Researcher: The target is DNA-directed RNA polymerase subunit Rpo11 from Thermococcus kodakarensis: MRIEVIRREENLLEFYLEGEDHTFANLLTETLHENEHVTFAGYTIEHPITMARKPRFKVVTDGKITPEKALEEAAQKIFDRAREVLEAWKAAIE

The starting antibody Fv is: VH: QVQLVQSGAEVKKPGASVKVSCKASGYTFTYYNIEWVRQAPRQGLEWMGEIAADTDYQRLNQKFKDRVTMTRDTSTSTVYMELSSLRSEDTAVYYCARDQLLELFLYWGQGTLVTVSS VL: DIVMTQTPLSLSVTPGQPASISCRSSQSLDDGNGFNEFYWYLHKPGQPPQLLIYEISNRASGVPDRFSGSGSGTDFTLKISRVEAEDVGVYYCMQEYDGQYTFGGGTKVEIK

Computed backbone of the complex, before any changes:
Amino acid sequence: MRIEVIRREENLLEFYLEGEDHTFANLLTETLHENEHVTFAGYTIEHPITMARKPRFKVVTDGKITPEKALEEAAQKIFDRAREVLEAWKAAIE
Amino acid sequence: QVQLVQSGAEVKKPGASVKVSCKASGYTFTYYNIEWVRQAPRQGLEWMGEIAADTDYQRLNQKFKDRVTMTRDTSTSTVYMELSSLRSEDTAVYYCARDQLLELFLYWGQGTLVTVSS
Amino acid sequence: DIVMTQTPLSLSVTPGQPASISCRSSQSLDDGNGFNEFYWYLHKPGQPPQLLIYEISNRASGVPDRFSGSGSGTDFTLKISRVEAEDVGVYYCMQEYDGQYTFGGGTKVEIK
Repeated sequence: MRIEVIRREENLLEFYLEGEDHTFANLLTETLHENEHVTFAGYTIEHPITMARKPRFKVVTDGKITPEKALEEAAQKIFDRAREVLEAWKAAIE
Repeated sequence: QVQLVQSGAEVKKPGASVKVSCKASGYTFTYYNIEWVRQAPRQGLEWMGEIAADTDYQRLNQKFKDRVTMTRDTSTSTVYMELSSLRSEDTAVYYCARDQLLELFLYWGQGTLVTVSS
Repeated sequence: DIVMTQTPLSLSVTPGQPASISCRSSQSLDDGNGFNEFYWYLHKPGQPPQLLIYEISNRASGVPDRFSGSGSGTDFTLKISRVEAEDVGVYYCMQEYDGQYTFGGGTKVEIK
């Protein structure tokens, strides 16, 4: 997984997330939308054949947090949810 | 207020190079990318490339990849676009522009006429 | 390479009447979630181009509400509900795709 920054403004971050597809890109976008300070989040896969694993994201914030911080918080939420699944599985097999 | 002020008109011969400058003011120069767009007489707009002010990031229109060089000088808040191996088809008005959030090419320079003639 | 085809090439409009400009892209935009790479610009003589519409349907700051954009897939439309003398110029669509910005060929709008 690799990030390539395209545009960076005070309240905008635009980047490629290389190594992921619609599955993770949609999850990341929906998780970003849960942040009250995110005013826009979306992604596209520009070239479905050659760039199927290189979604491009835009994240806009309202100025109360940076887009970078919003991305960090969304990533942390996703991590925490994955941990919850692991713990539920462990409980089910014990 | 955001301003982009470009260098003056130029007349060049075929095979030469031209370097157009774009001096930015009214904002934090390192926070935004600069776009270059041209328009030949009686023709449409044509994107040439994009340069970041604070990193090595650039994108070029593949049409110009071998002939366009973009550079920046953060100490003067100035971006440069150099087009080499000029042809008569390169006669155009050249614009620099800056994005803002989702509004692409929101602020424009005044344009620089480059005339290529023998 | 993407081809952006605008129709009509020119348009002569009586003041106060509506106008509609179409743009067809050779490449669809619909391969994503909430992401719109389509724009409209107006180039008046003696001035730099100005942004009218960003992300298909959003008016740029200071653009009158008589301008509206719509569309999806490969087909996009700019509408002017009541053309005024100040709307004269050449209108361009623009799409970002595969790291490239591509403008349409332009539609010239004149007053009758």

Modeller: The structures and binding effects, however plausible, are computed predictions, not measurements.

Researcher: The first step is HC N33->Y, numbering sequentially along the heavy (HC) and light (LC) chains. This CDR-H1 asparagine only grazes target I6 and R7. Is the mutation tolerated without loss of affinity?

Modeller: No, predicted affinity falls sharply, and the starting design remains the incumbent. No reliable bound arrangement emerges, so crowding by the larger ring is only a guess.

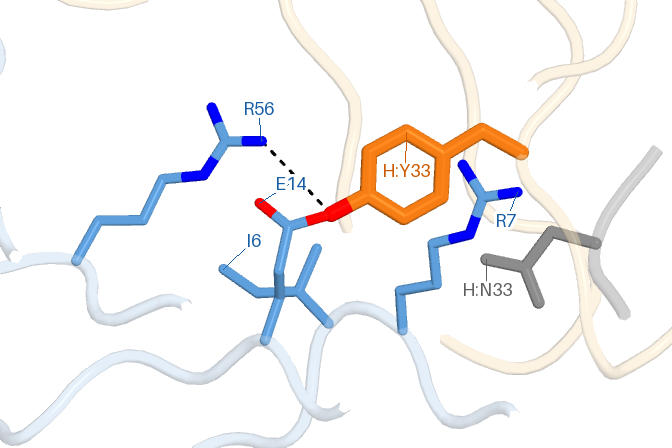
HC N33->Y, with the old side chain gray, the new one orange, and target I6, R7, E14 and R56 blue. Here and below, any dashes link polar atoms that lie close in one sampled model; the description keeps to bonds found in a majority of the models.

Researcher: In CDR-L1, LC D31 hydrogen-bonds to target H22, rests against P48, and bonds through its backbone to T44 and I45. True or false: LC D31->E weakens binding.

Modeller: False, predicted binding is slightly stronger, and this becomes the incumbent. Glutamate keeps both backbone bonds but loses the contacts with target H22 and P48, while LC Y39 loses its bond to target K58. These changes don't explain the gain.

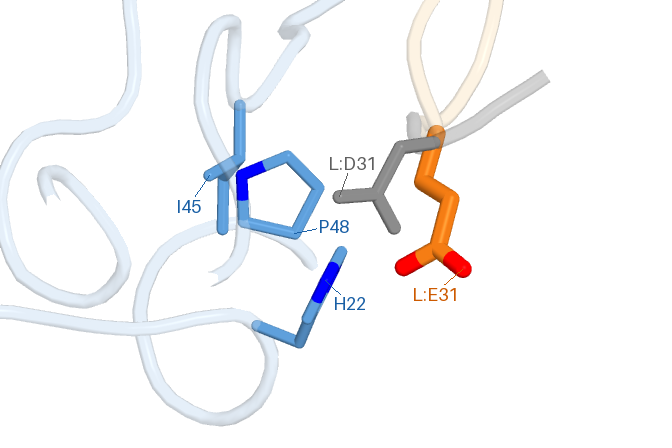
LC D31->E beside target H22, I45 and P48.

Researcher: LC F35, also in CDR-L1, lies against target F40, G42, Y43, T44, R56 and K58. Is LC F35->T a help, a hindrance, or neither?

Modeller: A severe hindrance in the prediction, with no dependable placement of the binder. A small polar side chain probably cannot cover the strand surface that the ring spans.

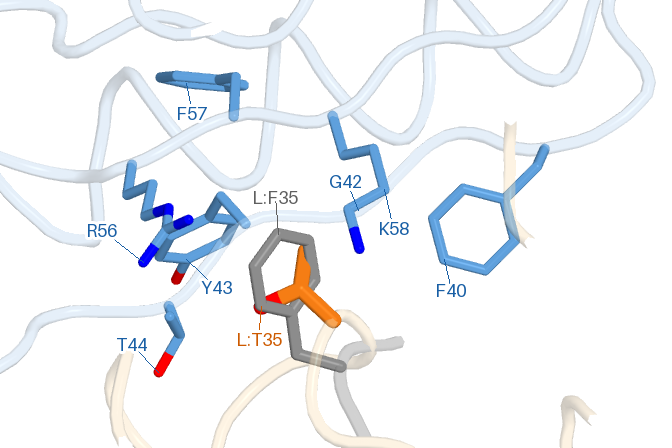
LC F35->T with target F40, G42, Y43, T44, R56, F57 and K58.

Researcher: LC E31 has those backbone bonds to target T44 and I45. After LC E31->Y, how well does the antibody bind?

Modeller: About as well as before, by prediction, so glutamate stays. Tyrosine only brushes target H22 and T44, but the backbone of LC D30 picks up a bond to that threonine, which may compensate.

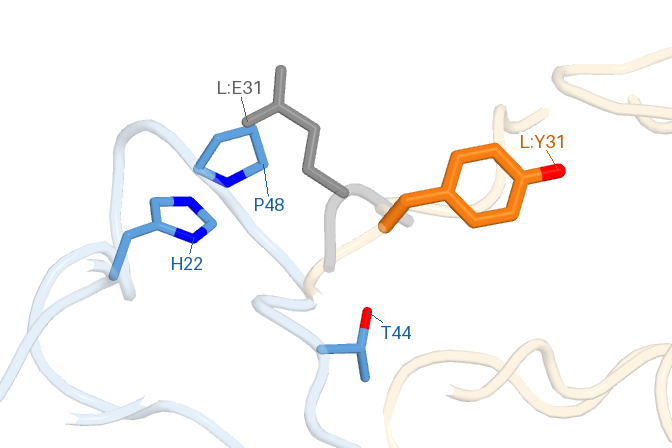
LC E31->Y near target H22, T44 and P48.

Researcher: LC E37 in CDR-L1 forms a salt bridge with target R56. If we swap in LC E37->W, does the binder hold on any differently?

Modeller: Its predicted hold is probably weaker. Tryptophan leans on target T44, but the salt bridge goes, and LC F35 loses contact with target F40 and G42. Both the missing charge and the added bulk could contribute.

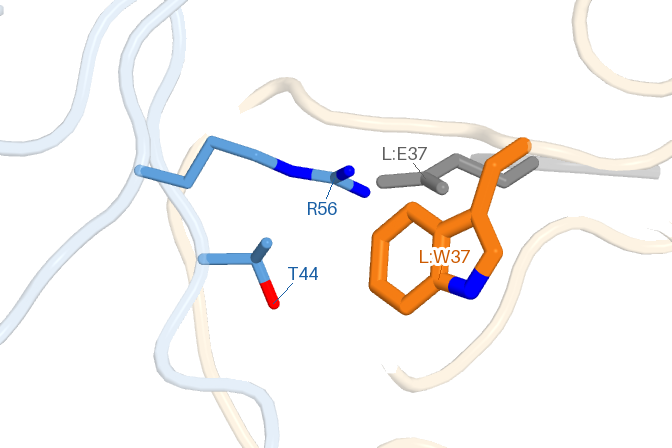
LC E37->W with target T44 and R56.

Researcher: Back at LC F35, the ring spans target F40, G42 to T44, R56 and K58. Is LC F35->N tolerated without loss of affinity?

Modeller: No, computed affinity drops. Asparagine reaches only target G42 and Y43, which suggests that broad nonpolar coverage matters here.

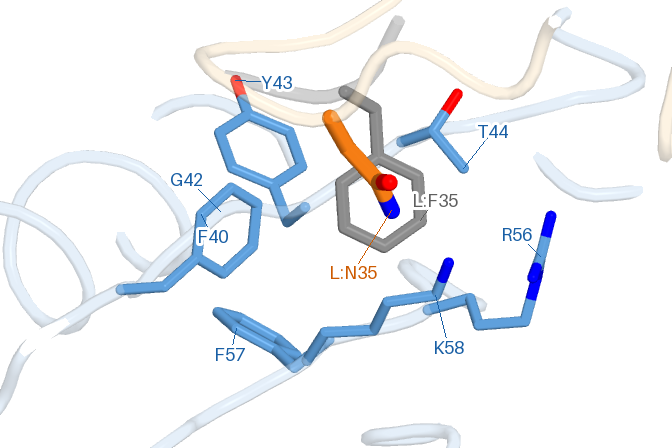
LC F35->N among target F40, G42, Y43, T44, R56, F57 and K58.

Researcher: LC D30 in CDR-L1 touches target T44, I45 and E46, close to that glutamate's like charge. True or false: LC D30->L makes a weaker binder.

Modeller: False, modelled binding barely shifts, and the incumbent stands. Leucine still touches target I45 and E46 without the repulsion. Hydrogen bonds appear in CDR-H1 and disappear in CDR-L3, so the effects may cancel.

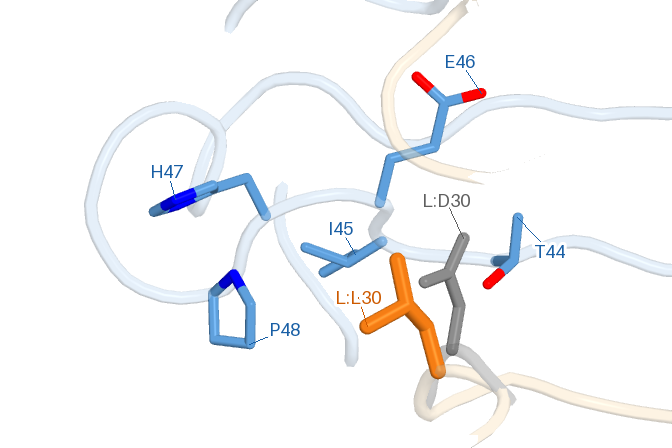
LC D30->L alongside target T44 through P48.

Researcher: LC Y97 in CDR-L3 hydrogen-bonds to the backbone of target E46. What is your verdict on LC Y97->W: help, hindrance, or neither?

Modeller: Neither, as predicted here, so tyrosine remains. Tryptophan keeps that bond and adds packing against target E46. Losses elsewhere, including the salt bridge from LC E37 to target R56, may offset it.

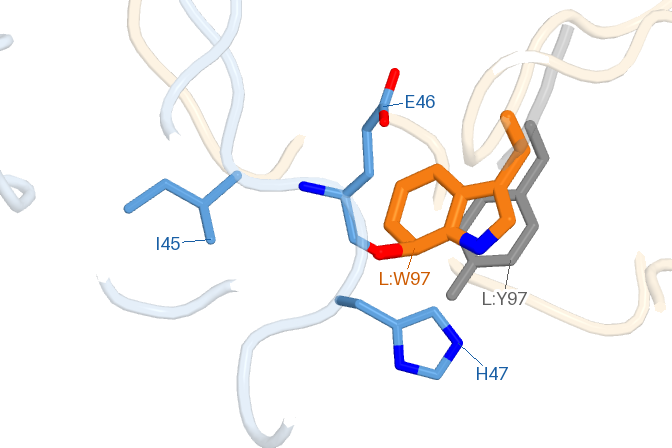
LC Y97->W beside target I45, E46 and H47.

Researcher: HC D99 in CDR-H3 makes a salt bridge with target R7. How well does the design bind after HC D99->P?

Modeller: It is expected to bind slightly better, and the mutation joins LC D31->E in the incumbent. Proline gives up the bridge and only skims target R7 and E9, so contacts don't account for the gain. It may stiffen the loop in a suitable shape.

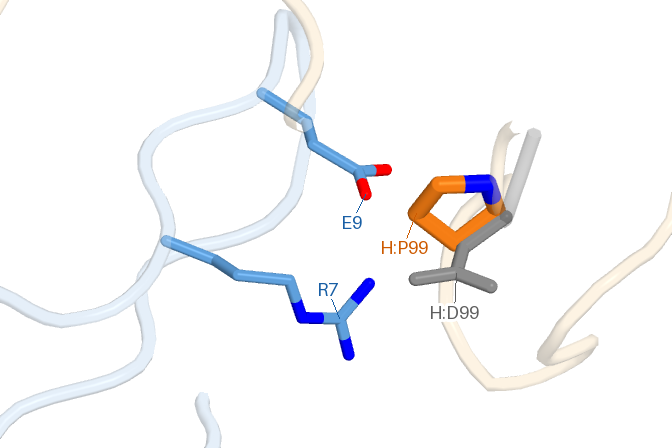
HC D99->P with target R7 and E9.

Researcher: In the same loop, HC L104 makes only glancing contact with target R7. Does swapping in HC L104->D change the binder's hold?

Modeller: Not really, the computed hold is similar, and leucine stays. The new aspartate, HC E35 and HC E50 all form salt bridges with target R7. However, that arginine loses its bond from the HC L101 backbone and sits near the positive HC R59, perhaps cancelling the benefit.

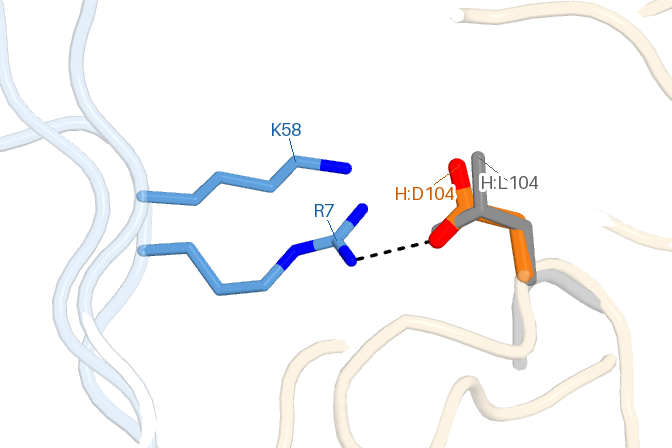
HC L104->D near target R7 and K58.

Researcher: In this incumbent, LC F35 contacts target F40, G42 to T44, and R56 to K58. Can it take LC F35->H without losing affinity?

Modeller: No, affinity is predicted to fall. Histidine keeps target G42 to T44 and K58 but misses F40, R56 and F57. A smaller, more polar ring apparently cannot stand in for phenylalanine, in line with threonine and asparagine.

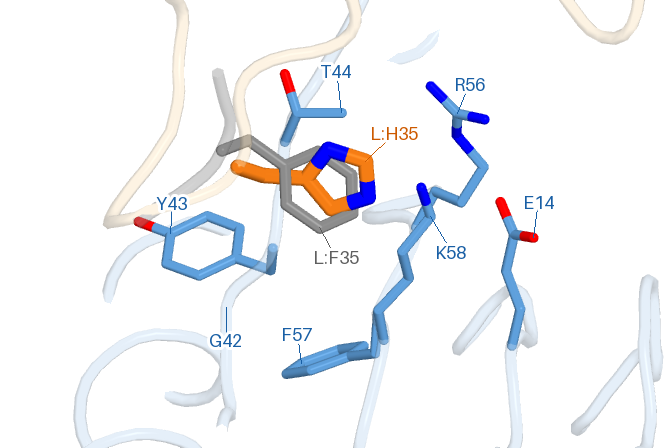
LC F35->H with target E14, G42 to T44, and R56 to K58.

Researcher: LC Q27 in CDR-L1 has no consistent contact with the target. True or false: LC Q27->Y weakens binding.

Modeller: False, predicted binding hardly moves, and the mutation is left out. Tyrosine lies against target E46 and bonds to its backbone, while LC N33 loses a bond to target E30. That may be an even trade.

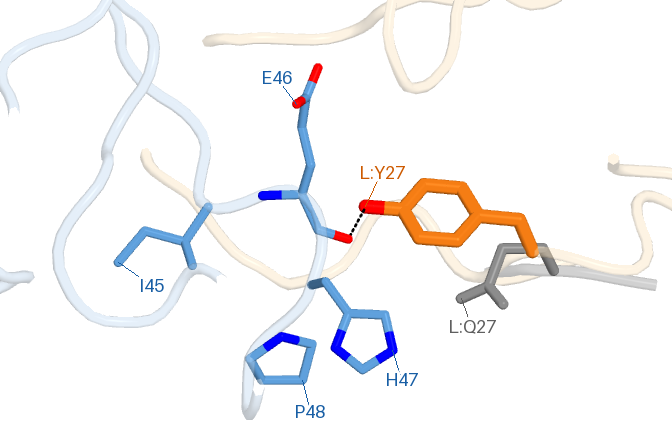
LC Q27->Y beside target I45, E46, H47 and P48.

Researcher: LC Y97 now rests against target E46 and H47. Does LC Y97->K help, hinder, or do neither?

Modeller: Neither, according to the prediction, so the incumbent is unchanged. Lysine finds no lasting contact, even with the acidic target E46 nearby. Together with the tryptophan result, this suggests that packing here contributes little.

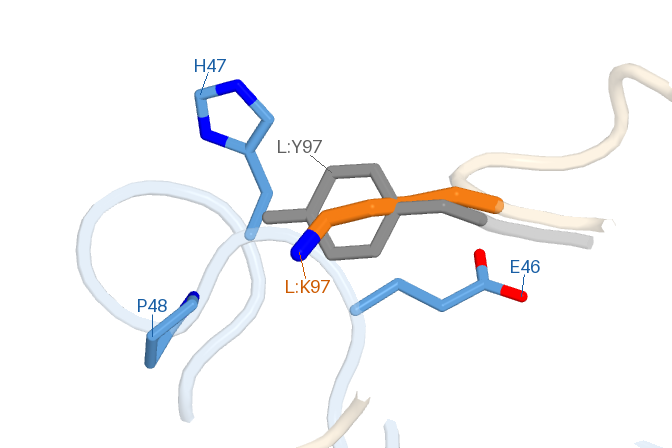
LC Y97->K near target E46, H47 and P48.

Researcher: LC E31 now bonds to target H22 and, through its backbone, to T44 and I45. After LC E31->Y, this time with HC P99 present, how well does the antibody bind?

Modeller: Again it is predicted to bind about as well, and glutamate stays. Tyrosine sits against target T44 and keeps that backbone bond, losing those to H22 and I45. The position seems to accept quite different side chains.

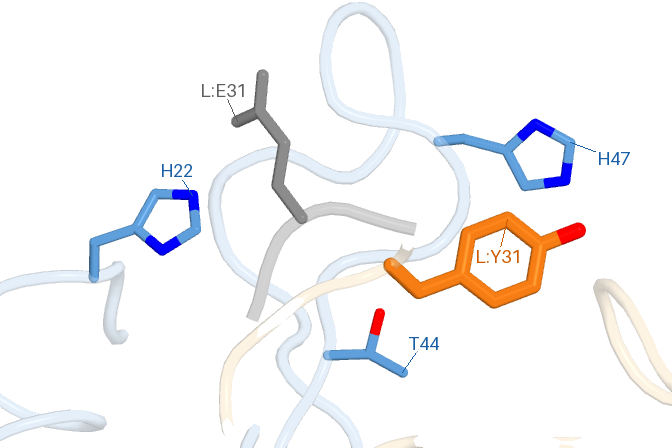
LC E31->Y with target H22, T44 and H47.

Researcher: LC D30 currently touches target I45. With LC D30->H swapped in, does the binder hold on differently?

Modeller: Not appreciably in the prediction, so aspartate remains. Histidine contacts target T44 and E46 and bonds to the latter's backbone, but LC N33 loses its bonds to target N26 and E30. As with leucine, removing this charge seems to redistribute contacts without net benefit.

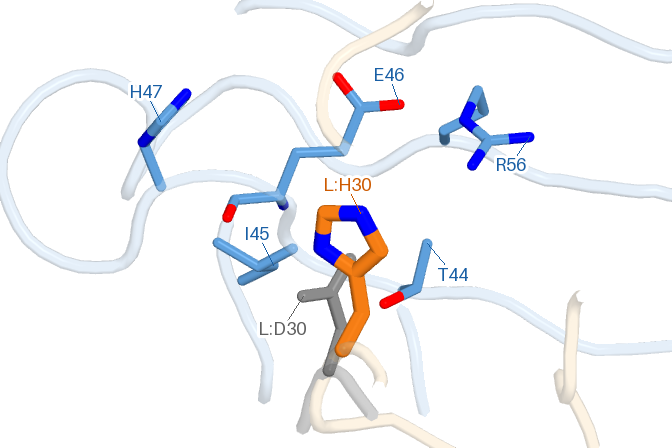
LC D30->H alongside target T44 through H47 and R56.

Researcher: LC G32 in CDR-L1 lightly touches target H22, Y43 and T44. Is LC G32->S tolerated?

Modeller: Yes, with computed affinity essentially unchanged, though it isn't carried forward. Serine hydrogen-bonds to target T44, while LC E31 loses its backbone bonds to target T44 and I45. The loop appears to exchange one set of bonds for another.

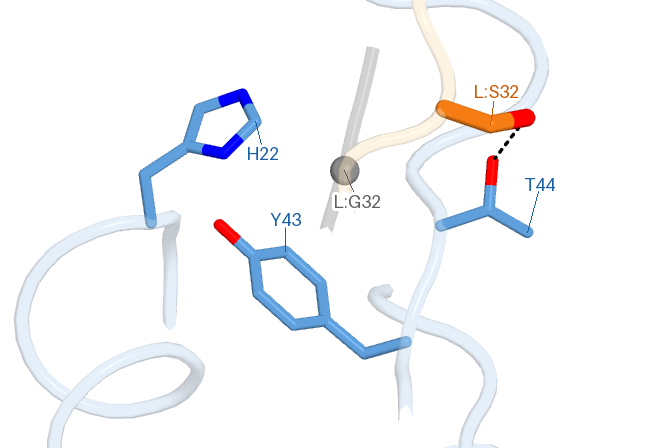
LC G32->S beside target H22, Y43 and T44.

Researcher: HC L101 in CDR-H3 bonds through its backbone to target R7 and E9, and nestles against N11, L12 and V60. True or false: HC L101->E makes a weaker binder.

Modeller: False, it is predicted to bind more strongly and becomes the incumbent. Glutamate keeps both backbone bonds and the contact with target V60, but no longer packs against N11 or L12. A polar side chain may suit these charged surroundings, although no new contact explains the gain.

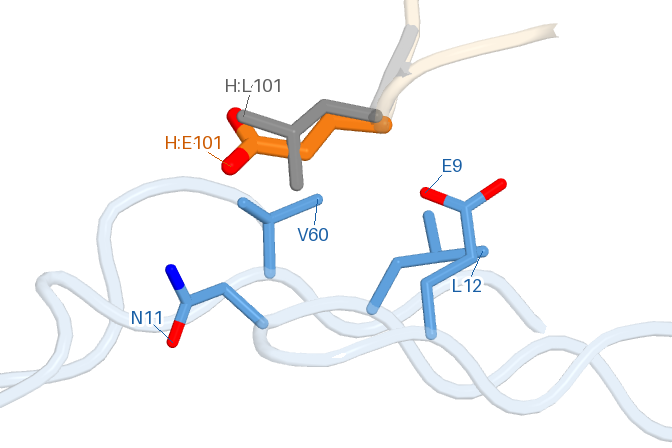
HC L101->E with target E9, N11, L12 and V60.

Researcher: Which design is best overall?

Modeller: The one carrying LC D31->E/HC D99->P/HC L101->E. It is predicted to bind far better than the start, with moderate confidence in its modelled interface. Its sequence is: VH: QVQLVQSGAEVKKPGASVKVSCKASGYTFTYYNIEWVRQAPRQGLEWMGEIAADTDYQRLNQKFKDRVTMTRDTSTSTVYMELSSLRSEDTAVYYCARPQELELFLYWGQGTLVTVSS VL: DIVMTQTPLSLSVTPGQPASISCRSSQSLDEGNGFNEFYWYLHKPGQPPQLLIYEISNRASGVPDRFSGSGSGTDFTLKISRVEAEDVGVYYCMQEYDGQYTFGGGTKVEIK

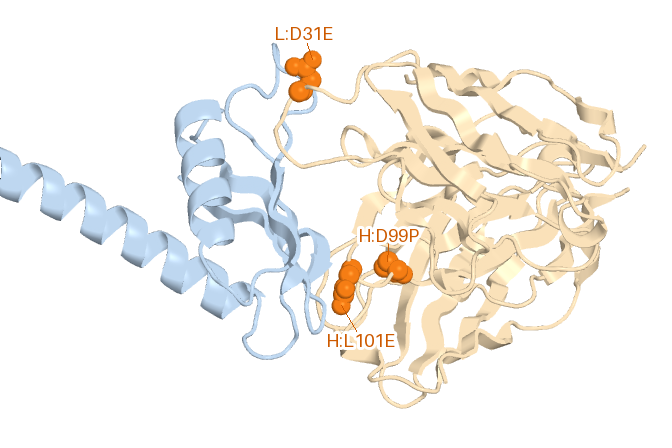
The whole final complex, with the target pale blue, the binder pale orange, and side chains that differ from the start as orange spheres.

Researcher: What does this target want from a binder?

Modeller: The predictions most clearly favor a broad hydrophobic ring at LC F35, covering target F40, G42 to T44, R56 and K58. Beside it they appear to favor acidic partners for the target's basic residues: LC E37 pairs with target R56, and the untested LC E96 with target R56 and K58. LC E31 and LC N33 add backbone bonds to target I45 and Y43, respectively. At LC position 31, glutamate slightly outdoes aspartate, and tyrosine does about as well as glutamate.

In CDR-H3, the predictions favor HC E101, with its backbone bonded to target R7 and E9, and more mildly HC P99, against target R7. HC L102, never varied, supplies nonpolar contact with target F40 and V60.

They argue against smaller polar replacements for LC F35, against tyrosine at HC N33, and probably against tryptophan at LC E37. Extra contacts around target E46 and extra salt bridges to target R7 come with losses elsewhere and bring no predicted gain.